# Side chains at the interface of a minibinder and a Clp R domain protein

Target, a Clp R domain-containing protein: MFERFTDDARQVVGQAGREAAQLRHGQIGTEHLLLAVVAMPHDPSAAVLVEAGLDHAAVRRAVRRLLGGADDAEALAAIGVDLDAVREAVESAFGEGALDAPAEGQESRRRGWFRADAKGGRVPFTPRAKKVLELSLRESLRLKSGRIGVGHLLLGVVREGEGLGARIIADHGLDFAALRRAVDATLS

Starting binder, 64 residues: SEEEEEDEESEENLEEFARFLAKNFSDSEIEEIIEEFYSLMGFYPEYYEEEKRLLARAREIKRQ

Modelled complex:
Amino acid sequence: MFERFTDDARQVVGQAGREAAQLRHGQIGTEHLLLAVVAMPHDPSAAVLVEAGLDHAAVRRAVRRLLGGADDAEALAAIGVDLDAVREAVESAFGEGALDAPAEGQESRRRGWFRADAKGGRVPFTPRAKKVLELSLRESLRLKSGRIGVGHLLLGVVREGEGLGARIIADHGLDFAALRRAVDATLS
Amino acid sequence: SEEEEEDEESEENLEEFARFLAKNFSDSEIEEIIEEFYSLMGFYPEYYEEEKRLLARAREIKRQ
Repeated sequence: MFERFTDDARQVVGQAGREAAQLRHGQIGTEHLLLAVVAMPHDPSAAVLVEAGLDHAAVRRAVRRLLGGADDAEALAAIGVDLDAVREAVESAFGEGALDAPAEGQESRRRGWFRADAKGGRVPFTPRAKKVLELSLRESLRLKSGRIGVGHLLLGVVREGEGLGARIIADHGLDFAALRRAVDATLS
Repeated sequence: SEEEEEDEESEENLEEFARFLAKNFSDSEIEEIIEEFYSLMGFYPEYYEEEKRLLARAREIKRQ
């Protein structure tokens, strides 16, 4: 009955895992699900975002900015106290290394997965990304789509509302109600 | 606390999801949907326990 229900969603989830791996993040968050959505710009639902200016490159920049501390000098000044970790030559914590450290921290938080080898390891979903998947299922059932696809995952990100995926959409200036209506219109 | 709020929200979400499934689907459909859904997330102990709790709760509600 539901054999093909998740076929398209598996492709998006697989892409989200690749996006997290390419960024060296230790978990799949709502931002990686959003990256996976816009990695499919020919999908009618993804096109709603891409045509609004949130293409893959734009979303990836936003992810790196929000998690990367793109202004390392500013971050050092603001968190010059980086008081948590930086007891020593604090400069070693700035820059891309500081962001990589959180990624490694996230990975080590996964005590059962050492930096799982690049081929065999699968990082877990964050709680909010898991909620996005649940909401995507609910959106598919609400619309009687018979499958979970790119558009339902996008609706899930919007409906979840609090993760970095939704924040990136909101920071871009998109109205969630209008976006939902547009995505609904692309789904049968 | 934030951890406590997340636990309460998670329990509310599970209950809401269980009620949604029980209202709209047969016992066999519920099991199939839940199995397919959790197969997307991978095999972690907490997901396995969640899957069992969700299925048990949805079946319980459906028998009411």

The site combined helical target residues, including R10, V13 and the stretch from P127 to L141, with loop residues near the N terminus and from R122 to F125. The binder faced it with three helices and their connecting loops. All structures and effects described here came from computer prediction, and none was confirmed by experiment.

## The middle of helix 2

The first variant carried F37→V in binder helix 2, where the phenylalanine had rested against target L133, E134 and L137. The substitution was predicted to be strongly beneficial, and this became the best design so far. Valine only grazed target F5 and L133, but the whole binder shifted: its F20 reached target L137 and its E36 formed a salt bridge with R4, while hydrogen bonds to T6 and R10 were lost. The gain may have come from this repositioning more than from valine's own contacts.

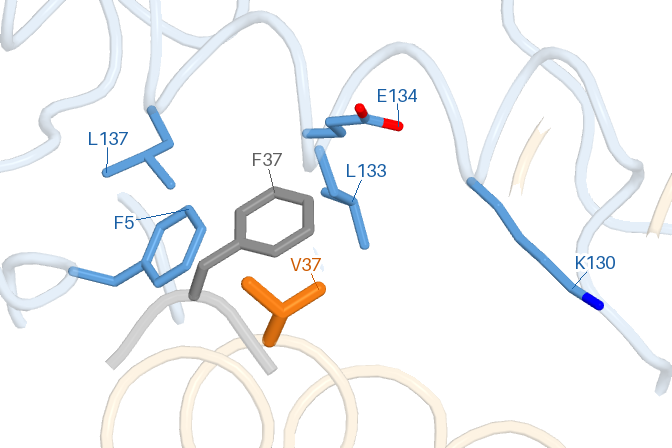
F37→V beside target F5, L133, E134 and L137, with the old side chain gray, the new one orange and target residues blue. The close-ups each come from a single predicted structure, whose polar contacts are dashed; the description keeps to bonds found in a majority of the models.

With V37 in place, L40→Y altered a binder leucine that lay against target F5, R10 and V13. This variant was expected to be a much weaker binder and was discarded. It could not be placed reliably on the target, perhaps because the long, polar-tipped ring did not fit the leucine's space.

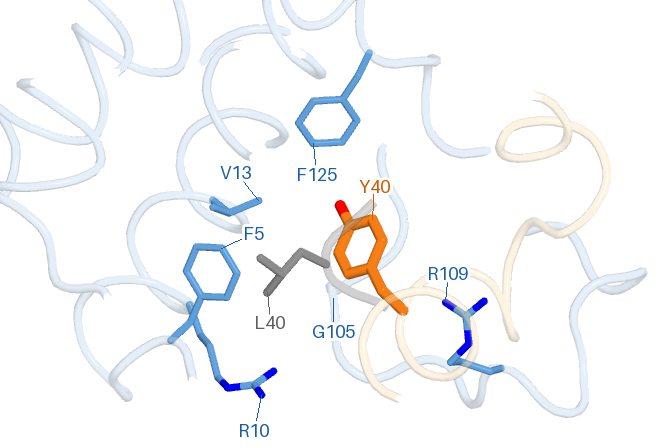
L40→Y, overlaid on the earlier pose, near target F5, R10 and V13.

Next door, S39→Y replaced a serine that only brushed target R10. The predicted effect was strongly deleterious, so serine stayed. No dependable binding arrangement emerged, and the serine's slight contact did not explain so large a loss.

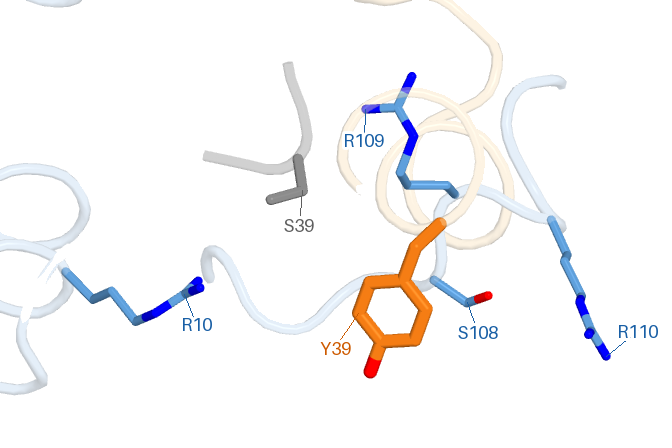
S39→Y, overlaid on the earlier pose, near target R10 and R109.

## Along helices 1 and 2

The next variant paired F20→Y in helix 1 with E29→K in helix 2. F20 had contacted target L137, R138 and L141, while E29 had touched M1 and hydrogen-bonded to its backbone. Together they were predicted to be beneficial, giving a new best design so far. Y20 leaned on target R138 and K29 on F2. Elsewhere, binder E6 and N13 engaged target P127, and L40 reached L133. These added contacts may have helped, but neither substitution could be credited alone.

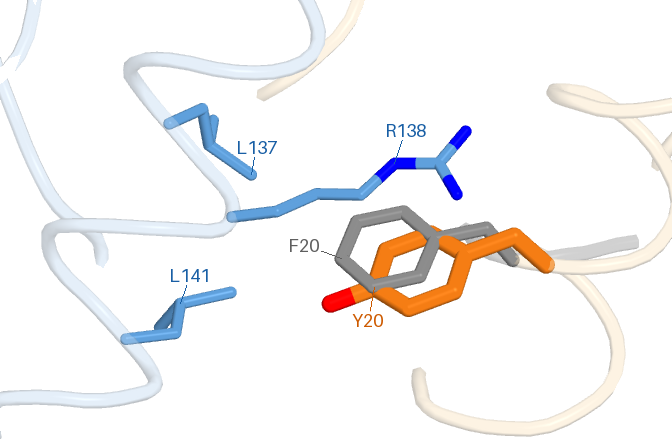
F20→Y beside target L137, R138 and L141.

Building on V37, Y20 and K29, E16→W changed a helix 1 glutamate that formed salt bridges with target K131 and R138, although it also sat near the like-charged E134. A weaker binder was expected, and the substitution was dropped. Tryptophan lay against target E134 and L135, while binder L40 and Y47 lost packing with L133 and F125. The new surface contact apparently did not repay the lost charge pairing.

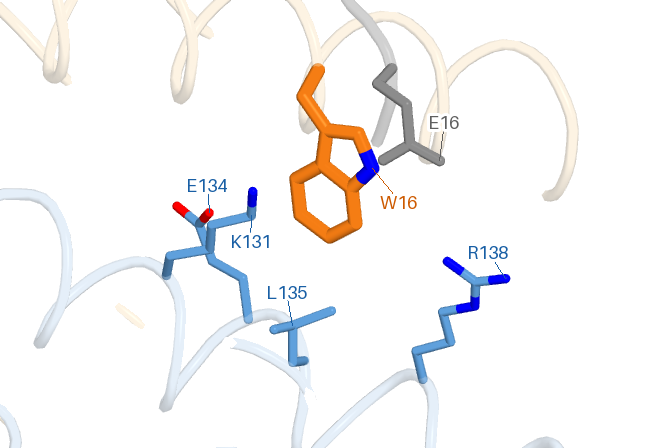
E16→W among target K131, E134, L135 and R138.

L40→I was then combined with E46→R. The leucine had nestled among target F5, R10, V13 and L133, whereas E46, in helix 3, had no consistent partner. The pair was predicted to be highly deleterious and was not kept. Its placement on the target was uncertain. Isoleucine branches close to the backbone and may have fitted poorly, but the charge reversal at position 46 could also have been responsible.

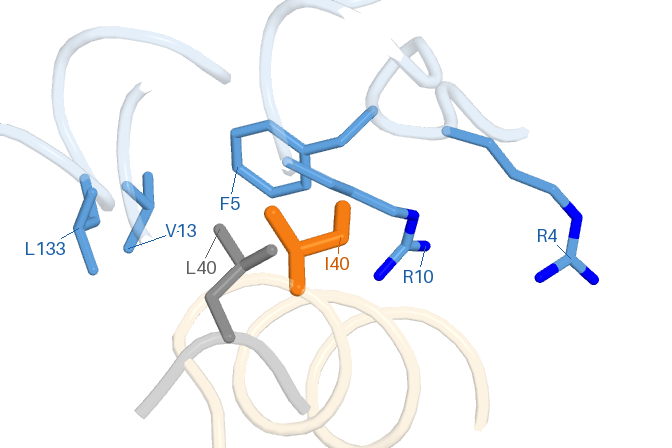
L40→I, overlaid on the earlier pose, near target F5, R10, V13 and L133.

## Side chains around the rim

In helix 1, E9→D shortened a glutamate that touched target P127 and R128 and formed a salt bridge with the latter. Aspartate was predicted to be deleterious, so E9 remained. The new residue merely skimmed P127. Although its charge was the same, it was probably too short to reach the arginine.

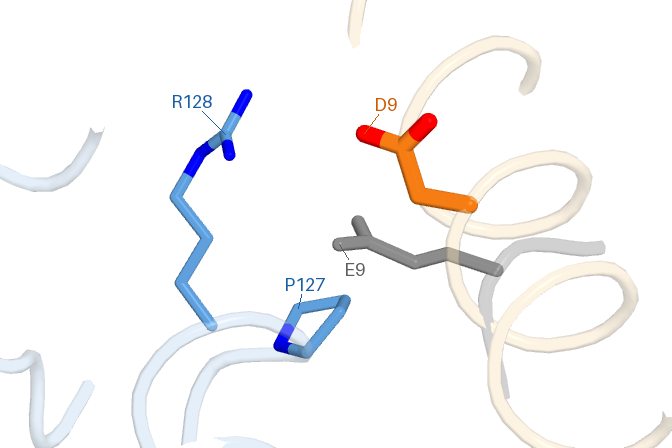
E9→D beside target P127 and R128.

E32→D made the same shortening in helix 2, at a residue lying against target F2. Here the predicted effect was neutral, and the best design so far was unchanged. Aspartate still contacted F2, suggesting that length mattered less where there was no salt bridge to preserve.

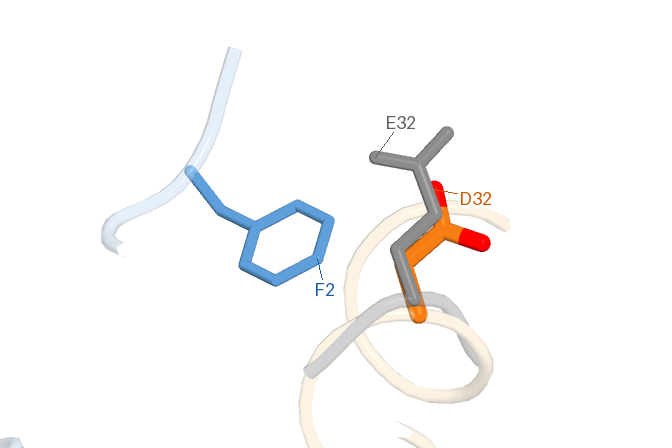
E32→D beside target F2.

## The face of helix 1

S10→D and E16→A were introduced together. Binder S10 had lightly touched target P127, and E16 had paired with K131 and R138. The result was expected to be a far weaker binder and was set aside. D10 gained a salt bridge with target K130, but A16 only grazed R138. Binder Y20 also gained contact with L141, while L40 lost L133. Removal of the E16 salt bridges was a plausible cause, consistent with the tryptophan variant, though D10 may have contributed.

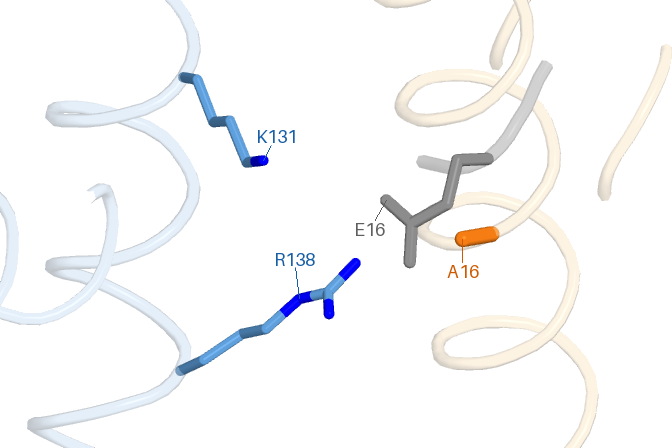
E16→A beside target K131 and R138.

F17→N put a small amide in place of a binder ring that lay against target E134. This was predicted to be severely deleterious, and F17 was retained. The variant yielded no trustworthy model of the complex. The ring may have covered the nonpolar stem of E134 or supported the binder's own fold, roles that asparagine would fill poorly.

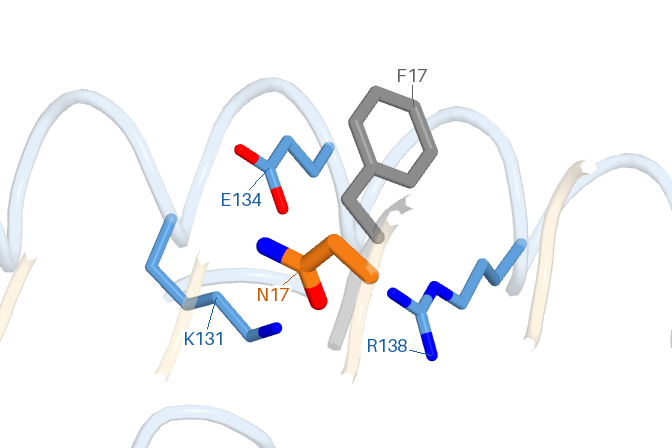
F17→N, overlaid on the earlier pose, near target K131, E134 and R138.

## Helix 2 and the following loop

V37→F restored the original residue, now alongside Y20 and K29. Valine had made only glancing contact with target F5, L133 and L137. The reversal was predicted to be beneficial and became the best design so far. The ring pressed against those residues and E134, although binder E6 lost contact with P127 and F25 with L141. Because the opposite substitution had helped earlier, the preference evidently depended on context. Y20 and K29 may have favored a pose that accommodated the ring better.

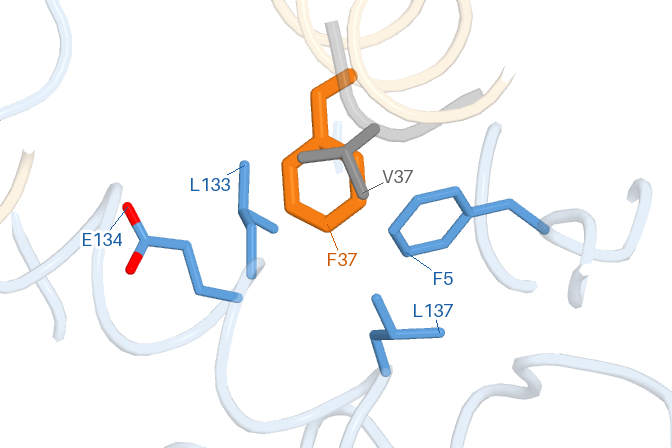
V37→F among target F5, L133, E134 and L137.

On this new background, F43→Y and Y44→L changed the loop after helix 2. F43 had brushed target R122, and Y44 had rested on V123 and P124. The pair was predicted to be neutral and was not adopted. Y43 remained marginal, while L44 contacted R122 and P124. Binder contacts with target P127 and L141 returned, but E36 lost packing with R4, so gains and losses may have balanced.

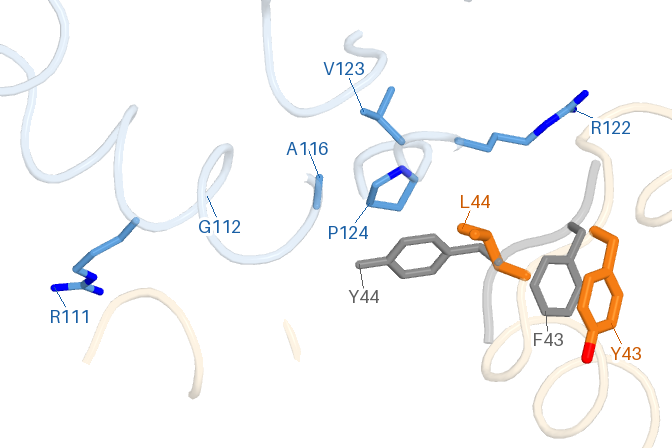
F43→Y and Y44→L near target R122, V123 and P124.

## Helix 1 and the neighboring hydrophobic patch

N13→Y replaced a binder asparagine that hydrogen-bonded to the backbone of target P127. The variant was expected to be neither a stronger nor a weaker binder, and N13 stayed. Tyrosine lay along target K130 and K131, while binder E9 lost packing with R128. Contact with the lysines seemed to offset what was given up.

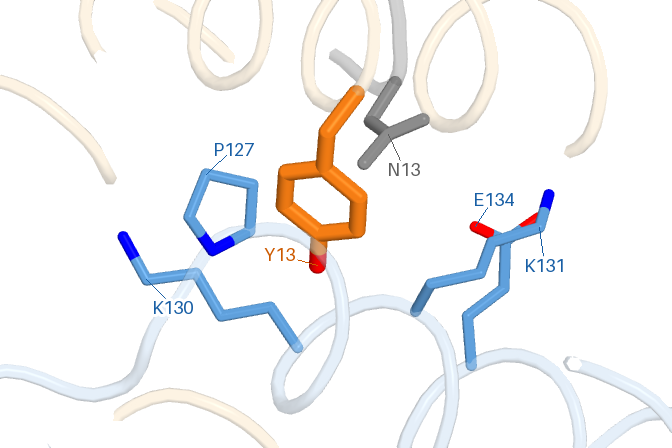
N13→Y near target P127, K130 and K131.

F37→A reduced the ring contacting target F5, L133, E134 and L137 to a methyl group. A much weaker binder was expected, so phenylalanine was kept. Alanine gave no credible bound arrangement. Valine and phenylalanine had each been workable, which suggested that this patch needed more nonpolar bulk than alanine supplied.

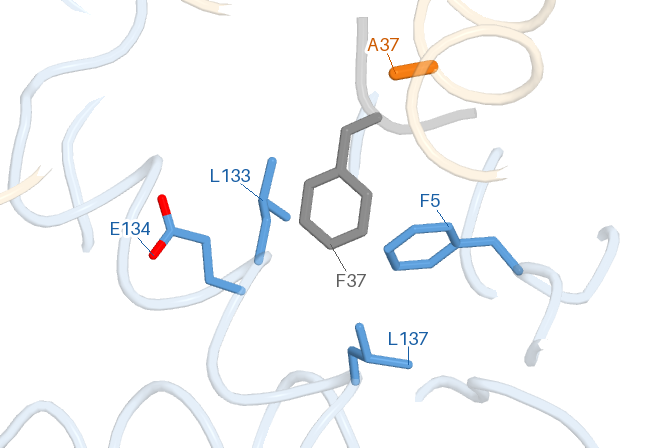
F37→A, overlaid on the earlier pose, near target F5, L133, E134 and L137.

S10→G removed a binder side chain that had scarcely met target P127. The prediction was neutral, leaving the best design so far in place. Glycine kept a similarly faint contact, so the serine hydroxyl probably contributed little.

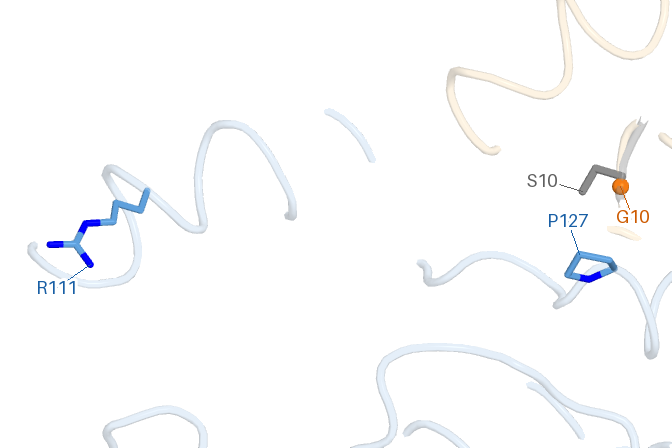
S10→G near target R111 and P127.

F17→Q exchanged the ring lying against target E134 for a longer amide than asparagine. It was predicted to be strongly deleterious and was rejected. Again the binder could not be positioned with confidence. Extra reach did not rescue a polar residue, pointing to a need for the ring's bulk or hydrophobicity.

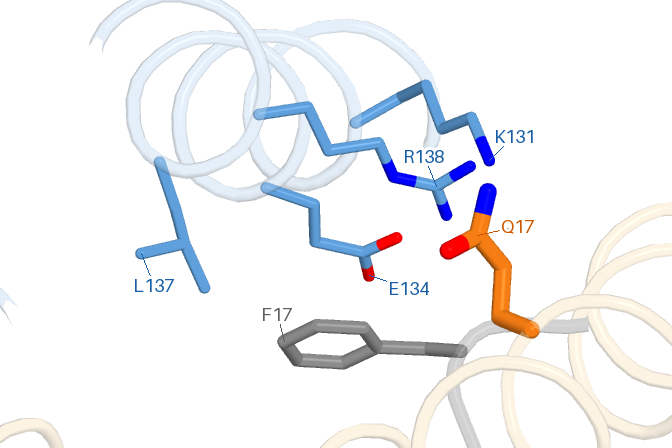
F17→Q, overlaid on the earlier pose, near target E134, L137 and R138.

## What the target favored

The best design overall differed from the start only by F20→Y and E29→K, with position 37 back to phenylalanine. It was expected to be a much stronger binder, and its interface was modelled with confidence.

Final binder: SEEEEEDEESEENLEEFARYLAKNFSDSKIEEIIEEFYSLMGFYPEYYEEEKRLLARAREIKRQ

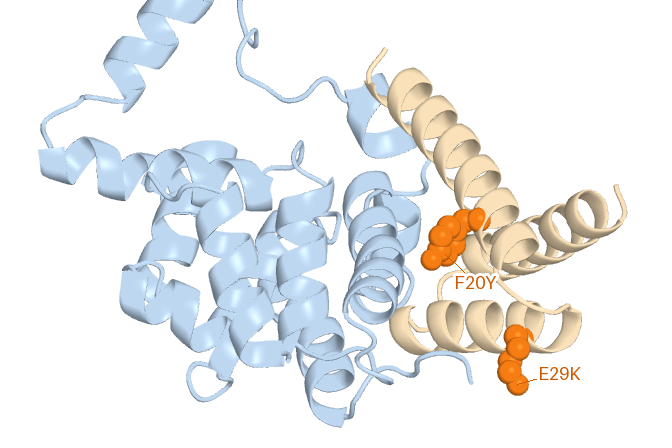
The final complex, with the target pale blue, the binder pale orange and the side chains that differ from the start as orange spheres.

The predictions favored a nonpolar center, with binder F37 and L40 covering target F5, V13, L133 and L137, and F17 against E134. Around it, they favored glutamates at binder positions 9 and 16, long enough to reach target R128, K131 and R138. Y20 and K29 were supported as a pair. Binder E36, M41, Y47 and E50 also engaged the target, including R4, R10, F125 and K130, but were never varied.

Binder positions 10, 13, 32, 43 and 44 tolerated some change. The choices to avoid, by these predictions, were amides at 17, alanine at 37, tyrosine at 39 or 40, a shorter acid at 9 and loss of the acid at 16. Isoleucine at 40 remained suspect, having been tried only with E46→R.